Mutating a nanobody against an EscE/YscE/SsaE family co-chaperone

The target was an EscE/YscE/SsaE family type III secretion system needle protein co-chaperone from Gammaproteobacteria.

Target sequence: MTDKSKNDENIHLSTIEEQLIEDKDGSYRDQLLSQLFSEASRLKGLKDQGAAPEDFSKIDSLLTAVVAAMEVVDKSWKQHHGQSKA

Starting nanobody, numbered sequentially: QVQLQESGGGLVQAGGSLRLSCAASGRTVSDLDMGWYRQAPGKEREFVATIWSHRPKLYADSVKGRFTISRDNAKNTVYLQMNSLKPEDTAVYYCAATTLRAILLGDDSDPNLYWGQGTQVTVSS

Computed backbone of the complex, before any changes:
Amino acid sequence: MTDKSKNDENIHLSTIEEQLIEDKDGSYRDQLLSQLFSEASRLKGLKDQGAAPEDFSKIDSLLTAVVAAMEVVDKSWKQHHGQSKA
Amino acid sequence: QVQLQESGGGLVQAGGSLRLSCAASGRTVSDLDMGWYRQAPGKEREFVATIWSHRPKLYADSVKGRFTISRDNAKNTVYLQMNSLKPEDTAVYYCAATTLRAILLGDDSDPNLYWGQGTQVTVSS
């Protein structure tokens, strides 16, 4: 049995934080932000197309959460790698 | 803390092109998240395009394939190349030093958001 081929859906925030701690040049930060930005752009596109009011609220909440995640990723990286301004 | 001066607006026929410029002073544009917004009469200001330090450029769906944002660091200037212009592109165009929240969530109350004075673009049919 290989862990690679089965049940790889359990990526955890602690794993992401560990990767950000080891990410001295910002390559992982940039990769993660690029993925989050792609999802945020998709959600913004759906929202801008004029979704029904019920769907709009769900899309807006999800978009807000993705943007907040991007802000957390950026702040966490800066905390560990010494961008001097808070 | 940053001052932005737009130029290049004007009257153009549908199908035509314009290039808007945004000269910045007080801060280096390569250190900023820079963008273009527009506001048509009677409408809310809307996002058009952004150029980031470390992310892919983002465009509003209505302008993808027609507009290109770019940056010239030597001149501390951001550009918006507008091709295949349509009457619905008629608006006042604003350059901004902007944020993720302003771009993606429409949060125009963000204290880190700085605006230029705007330049009028009018596209005749």
């Amino acid at each position: 049995m290989t862990d690679k081929s089965k049940n790889d859906e359990n990526i955890h925030l602690s794993t992401i934080e560990e990767q950000l701690i080891e990410d001295k040049d910002g390559s992982y930060r940039d990769q993660l932000l690029s993925q989050l930005f792609s999802e945020a752009s998709r959600l913004k596109g759906l929202k801008d197309q004029g979704a029904a009011p019920e769907d709009f609220s769900k899309i807006d909440s999800l978009l807000t959460a993705v943007v907040a995640a991007m802000e957390v990723v950026d702040k966490s990286w800066k905390q560990h790698h010494g961008q001097s301004k808070a | 803390q940053v001052q932005l001066q737009e130029s290049g607006g004007g009257l153009v026929q549908a199908g035509g092109s314009l290039r808007l410029s945004c000269a910045a002073s007080g801060r280096t544009v390569s250190d900023l998240d820079m963008g273009w917004y527009r506001q048509a009469p009677g409408k809310e200001r809307e996002f058009v395009a952004t150029i980031w330090s470390h992310r892919p450029k983002l465009y509003a769906d209505s302008v993808k394939g027609r507009f290109t944002i770019s940056r010239d660091n030597a001149k501390n200037t951001v550009y918006l190349q507008m091709n295949s212009l349509k009457p619905e592109d008629t608006a006042v165009y604003y350059c901004a030093a902007t944020t993720l929240r302003a771009i993606l969530l429409g949060d125009d109350s963000d204290p880190n958001l700085y605006w230029g004075q705007g330049t009028q673009v009018t596209v005749s049919s």

All structures and effects on binding were computed, not measured, and may be mistaken.

Mutant 1. H54D+R55K+R101Y was far inferior by the score to the starting nanobody, the first baseline. In the binder's CDR3 loop, R101 had formed a salt bridge with target E71, while H54 and R55 in CDR2 had only grazed the target. The mutant could not be placed reliably. Tyrosine cannot supply a positive charge, a plausible cause, although the three mutations were not tested separately.

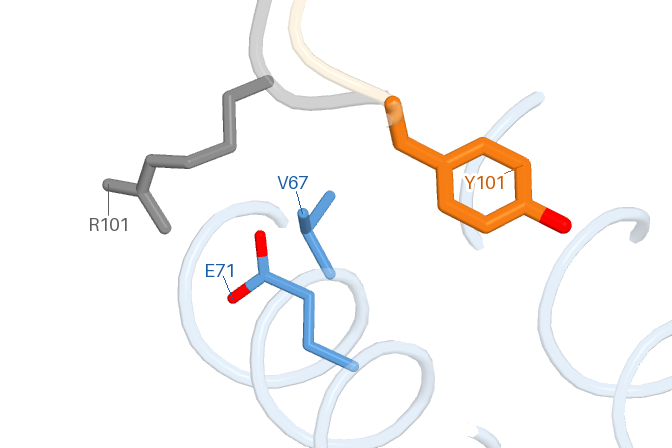
R101Y laid onto the baseline pose, with the old side chain in gray, the new one in orange and target V67 and E71 in blue. Here and below, any dashes link polar atoms that lie close in one sampled model; the text follows the consensus of the predictions, so the two can differ.

Mutant 2. L58F improved predicted binding. Leucine at this CDR2 position had rested against target F37, whereas phenylalanine also reached target L33 and M70, suggesting that the larger ring covered more of this hydrophobic patch. The pose shifted, bringing binder H54 against target K78 and binder I103 against target F37. This mutant became the baseline.

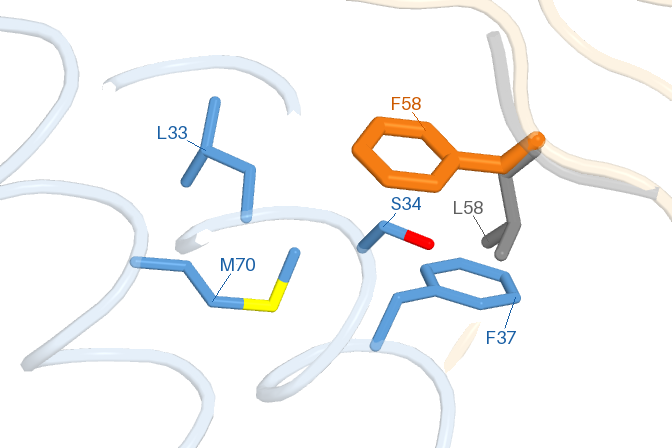
L58F near target L33, S34, F37 and M70, with the old binder laid onto the new pose.

Mutant 3. S53T+Y59H+L105V was predicted to be severely damaging. Of the three binder residues, only L105 in CDR3 had made substantial contact, lying against target L63 and V67. No dependable complex emerged. The shorter valine may have failed to reach those residues, but the CDR2 mutations could also have contributed.

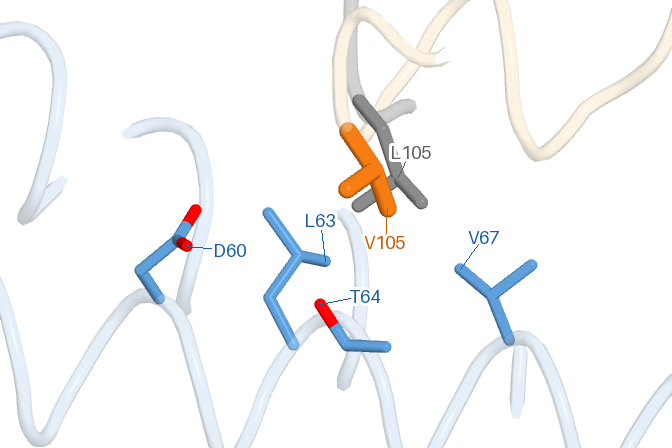
L105V with target D60, L63, T64 and V67.

Mutant 4. P56K+R101K made the nanobody much less likely to bind, by the model. Binder P56 had lightly touched target R29, D30 and L33, and binder R101 had paired with target E71. Without a trustworthy pose, the cause remained uncertain. Lysine kept the charge at 101 but lacked arginine's broad hydrogen-bonding group, and at 56 it may have been repelled by target R29.

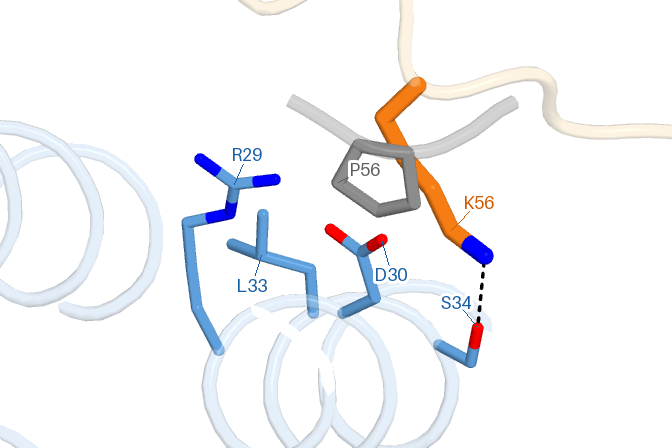
P56K with target R29, D30, L33 and S34.

Mutant 5. P56Y+L100M+R101A was computed to be unfavorable. In a shifted pose, binder Y56 lay against target R29, L33 and D74. Both it and binder S53 hydrogen-bonded to D74, and binder W52 met target M70 and E71. However, methionine lost the hold that L100 had on target F37 and M70, alanine gave up the salt bridge to E71, and binder H54 and I103 lost contacts. These losses apparently outweighed the gains.

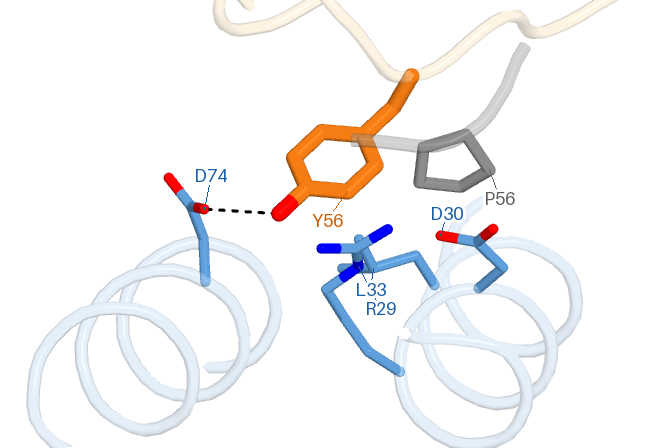
P56Y with target R29, D30, L33 and D74.

Mutant 6. S53N+L104Y sharply reduced predicted binding. Binder position 53 made no consistent contact before or after. In CDR3, L104 had sat against target F37, A40 and V67; tyrosine added target K44, L63 and M70, while binder I103 lost F37. The wider contact did not explain the result, though a bulky ring with a polar hydroxyl may have suited this largely hydrophobic site poorly.

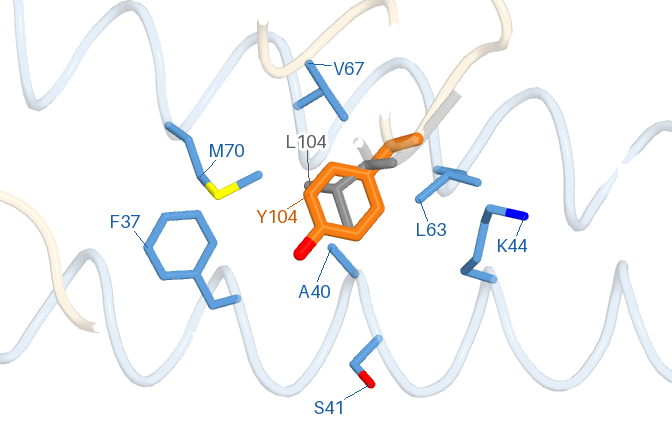
L104Y among target F37, A40, K44, L63, V67 and M70.

Mutant 7. Y59A+L104H+L105V was far inferior to the baseline by the score. Binder Y59 had only brushed target F37, but binder L104 and L105 together had covered target F37, A40, L63 and V67. The model found no convincing arrangement for the mutant. Making one leucine polar and shortening the other probably weakened this hydrophobic contact.

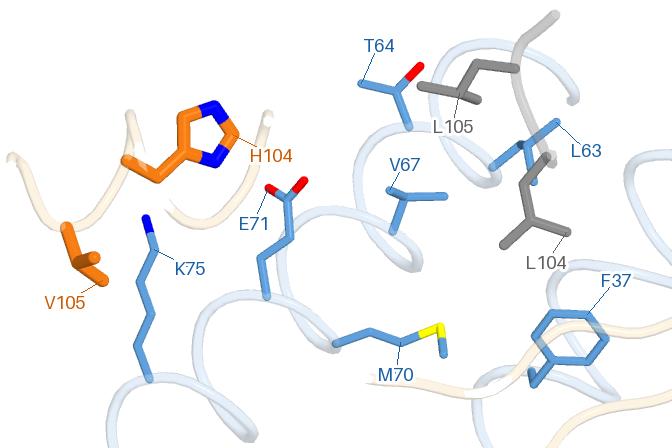
L104H+L105V laid onto the baseline pose, near target F37, L63, T64, V67 and M70.

Mutant 8. P56V+L100W+R101L was computed to be highly unfavorable. Binder P56 had made only slight contact, whereas binder L100 had leaned on target F37 and M70, and binder R101 had paired with target E71. No reliable pose was obtained. Leucine could not keep the salt bridge and tryptophan may have been too large, but their effects could not be separated.

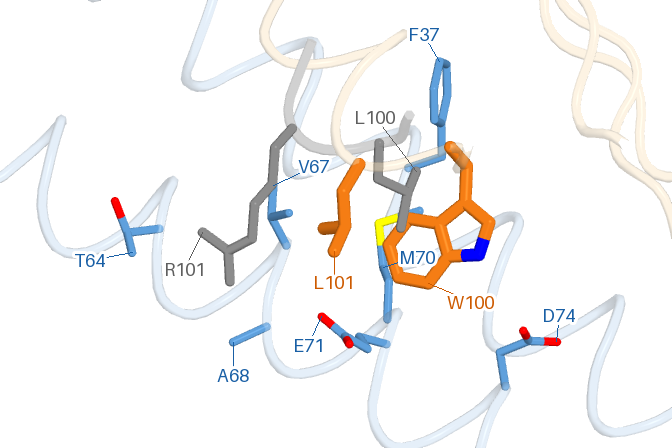
L100W+R101L with target F37, V67, M70, E71 and D74.

Mutant 9. L105E alone was predicted to be severely damaging. The binder's leucine had lain against target L63 and V67, and with glutamate there the complex could not be modelled with confidence. The likely reason was the cost of burying a charge against nonpolar side chains.

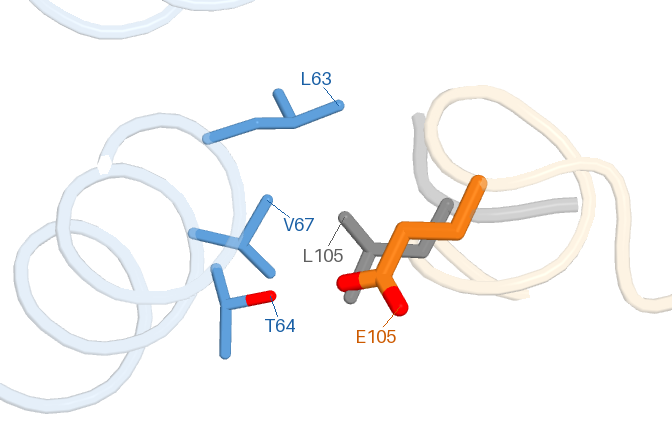
L105E with target L63, T64 and V67.

Mutant 10. P56T+F58L was superior by the score. Where proline had only skimmed the surface, binder T56 hydrogen-bonded to target R29 and D30 and rested on L33. Restoring leucine at 58 kept the contact with target F37 but gave up L33 and M70. Binder S53 gained hydrogen bonds to target D74 and K78, and binder R55 settled against R29, while binder H54 lost its backbone hydrogen bond to R29 and its packing against K78. Since leucine had been inferior at 58 when compared alone, threonine probably supplied the gain. The new baseline differed from the start only by P56T.

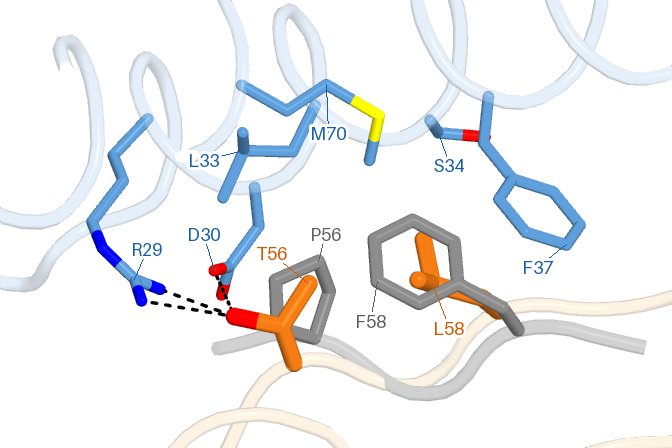
P56T+F58L with target R29, D30, L33, S34, F37 and M70.

Mutant 11. R55G reduced predicted binding. Binder R55 had formed a salt bridge with target D30 and a hydrogen bond to the backbone of target D25, and had lain against target R29 despite their like charges. Glycine kept only a faint contact with R29. Binder H54 and T56 gained some packing, but S53 lost both hydrogen bonds and L100 lost target V67. The missing side chain and a looser loop may both have mattered.

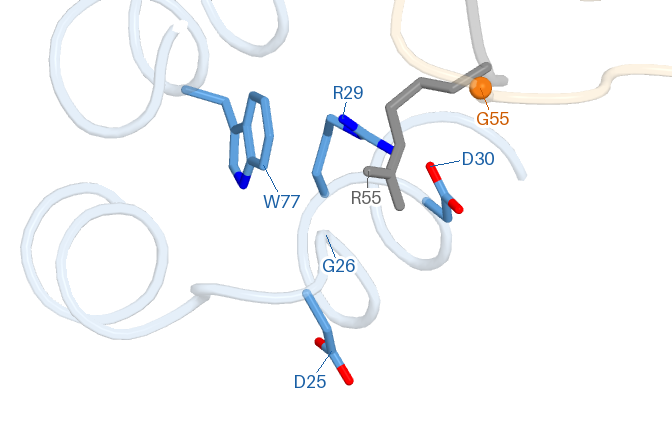
R55G with target D25, G26, R29, D30 and W77.

Mutant 12. R55Y left the nanobody less likely to bind, by the model. Tyrosine lay against target R29 and W77, binder L58 reached target L33, and binder D61 and K64 hydrogen-bonded to target S38 and S34, respectively. These additions apparently did not replace arginine's bonds to target D30 and D25, which glycine had also lost.

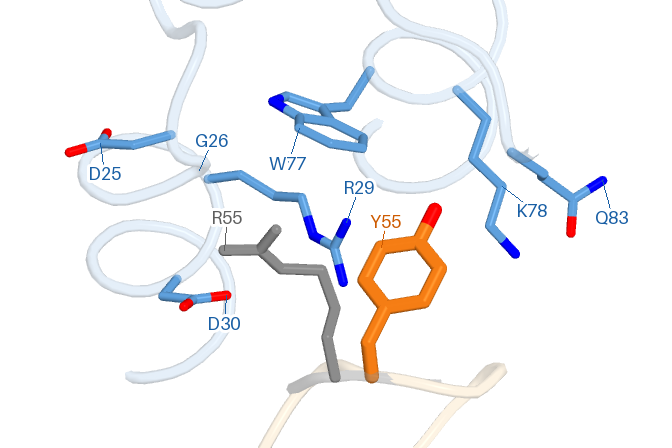
R55Y with target D25, R29, D30, W77, K78 and Q83.

Mutant 13. R55K+I103Q was computed to be strongly unfavorable. Binder K55 made no lasting contact, suggesting that positive charge alone could not reproduce arginine's interactions. In CDR3, I103 had rested on target F37, whereas the polar glutamine only grazed target F37 and K44. Binder L100 also lost target V67. Either mutation, or both, could have caused the decline.

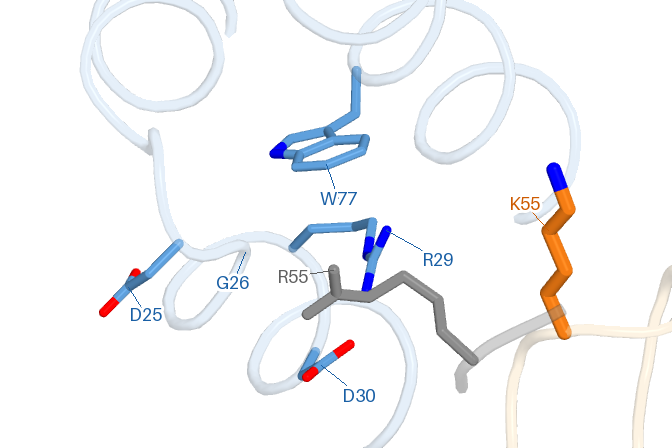
R55K with target D25, G26, R29, D30 and W77.

Mutant 14. With L58K+R101N, predicted binding was greatly reduced. Binder L58 had contacted target F37, and binder R101 had lain along target V67 while pairing with E71. The mutant had no credible placement. It introduced a charge beside a hydrophobic patch and removed one opposite an acidic residue, and both changes were plausibly costly.

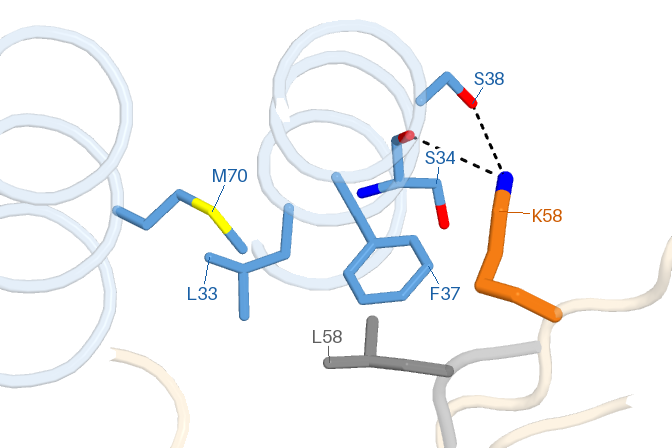
L58K with target L33, S34, F37, S38 and M70.

Mutant 15. H54E+Y59I+L104Y was far inferior by the score. Binder H54 and Y59 had made marginal contacts with target K78 and F37, respectively, while binder L104 had fitted against target F37, A40 and V67. The mutant's pose was unresolved. L104Y was shared with mutant 6, which cast suspicion on the tyrosine without isolating it.

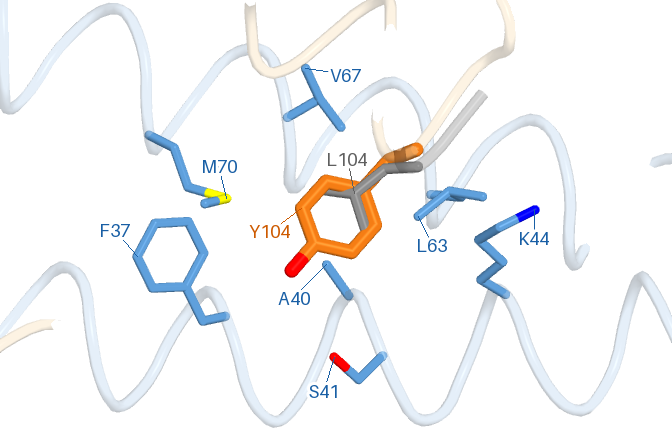
L104Y with target F37, A40, S41, K44, L63, V67 and M70.

Mutant 16. L104F was predicted to be damaging. Phenylalanine kept the leucine's partners and added target S41, K44 and L63, and binder L105 gained target T64. However, binder L100 lost target F37 and V67, and binder R55 lost its packing against target R29. As in mutant 6, a ring at 104 seemed to gain contacts at its neighbors' expense.

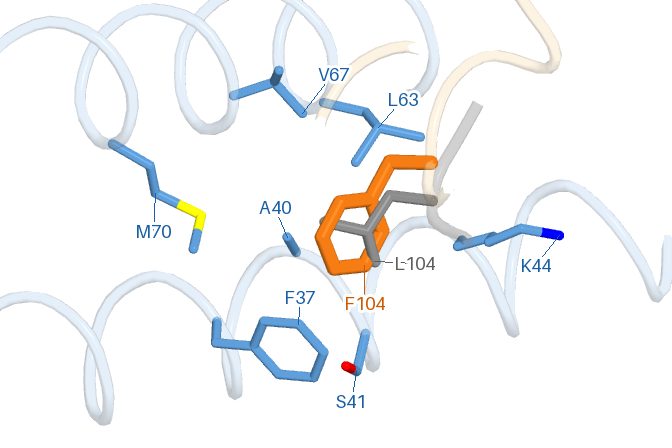
L104F among target F37, A40, S41, K44, L63, V67 and M70.

Mutant 17. W52L+H54S+K57R made the nanobody more likely to bind, by the model. Where histidine had scarcely reached target K78, binder S54 nestled against target R29, W77 and K78, with a hydrogen bond to target D74 and a backbone hydrogen bond to R29. Binder W52 had covered target L33, M70, E71 and D74, contacts that leucine largely gave up, and neither residue at 57 engaged the target steadily. Binder T56 gained packing against target D30, while binder S53 lost its bond to D74 and binder R55 lost contacts with target D25 and R29. Smaller side chains may have let CDR2 seat more snugly, but no single mutation could be credited. All three entered the baseline.

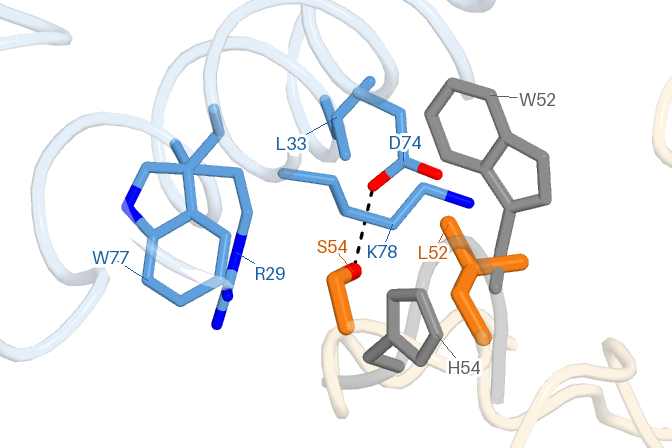
W52L+H54S near target R29, L33, D74, W77 and K78, with the old binder laid onto the new pose.

Mutant 18. L58F+R101H was computed to be highly unfavorable. Binder F58 again extended from target F37 to L33 and M70. Binder H101 touched target V67 and hydrogen-bonded to E71, but arginine's salt bridge was gone. Because L58F alone had been favorable in an earlier baseline, the shorter, mostly neutral histidine was the likelier cause.

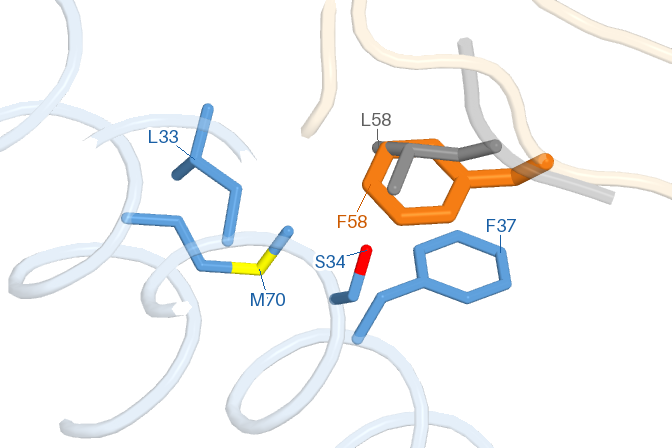
L58F with target L33, S34, F37 and M70.

The best design overall was mutant 17, which carried W52L+H54S+P56T+K57R relative to the start. It was far superior to the starting nanobody by the score, and its interface was predicted with confidence.

Final sequence: QVQLQESGGGLVQAGGSLRLSCAASGRTVSDLDMGWYRQAPGKEREFVATILSSRTRLYADSVKGRFTISRDNAKNTVYLQMNSLKPEDTAVYYCAATTLRAILLGDDSDPNLYWGQGTQVTVSS

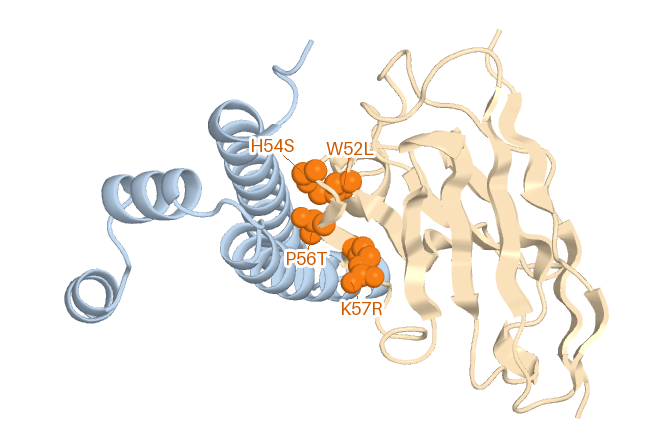
The final complex, with the target in pale blue, the binder in pale orange and side chains that differ from the start as orange spheres.

The predictions favored a binder that covered the hydrophobic face of the target's helices with nonpolar side chains. Binder F47, L58 and I103 met target F37; binder L100 met target M70; binder L104 met target F37, A40 and V67; and binder L105 met target L63, T64 and V67. Phenylalanine also suited position 58 in one setting. Around this face, the predictions favored arginine at binder position 101 to pair with target E71, and small hydroxyl-bearing residues at 53, 54 and 56 to hydrogen-bond with target R29, D30, D74 and K78.

The predictions disfavored a negative charge at binder position 105, an aromatic ring at 104, and the tested replacements for R55. Every mutant lacking R101 was also inferior, as were those with polar residues at 58, 103 or 104, though all carried other mutations. Extra contacts alone did not ensure better predicted binding, particularly when they came at the cost of a salt bridge or of neighboring CDR3 packing.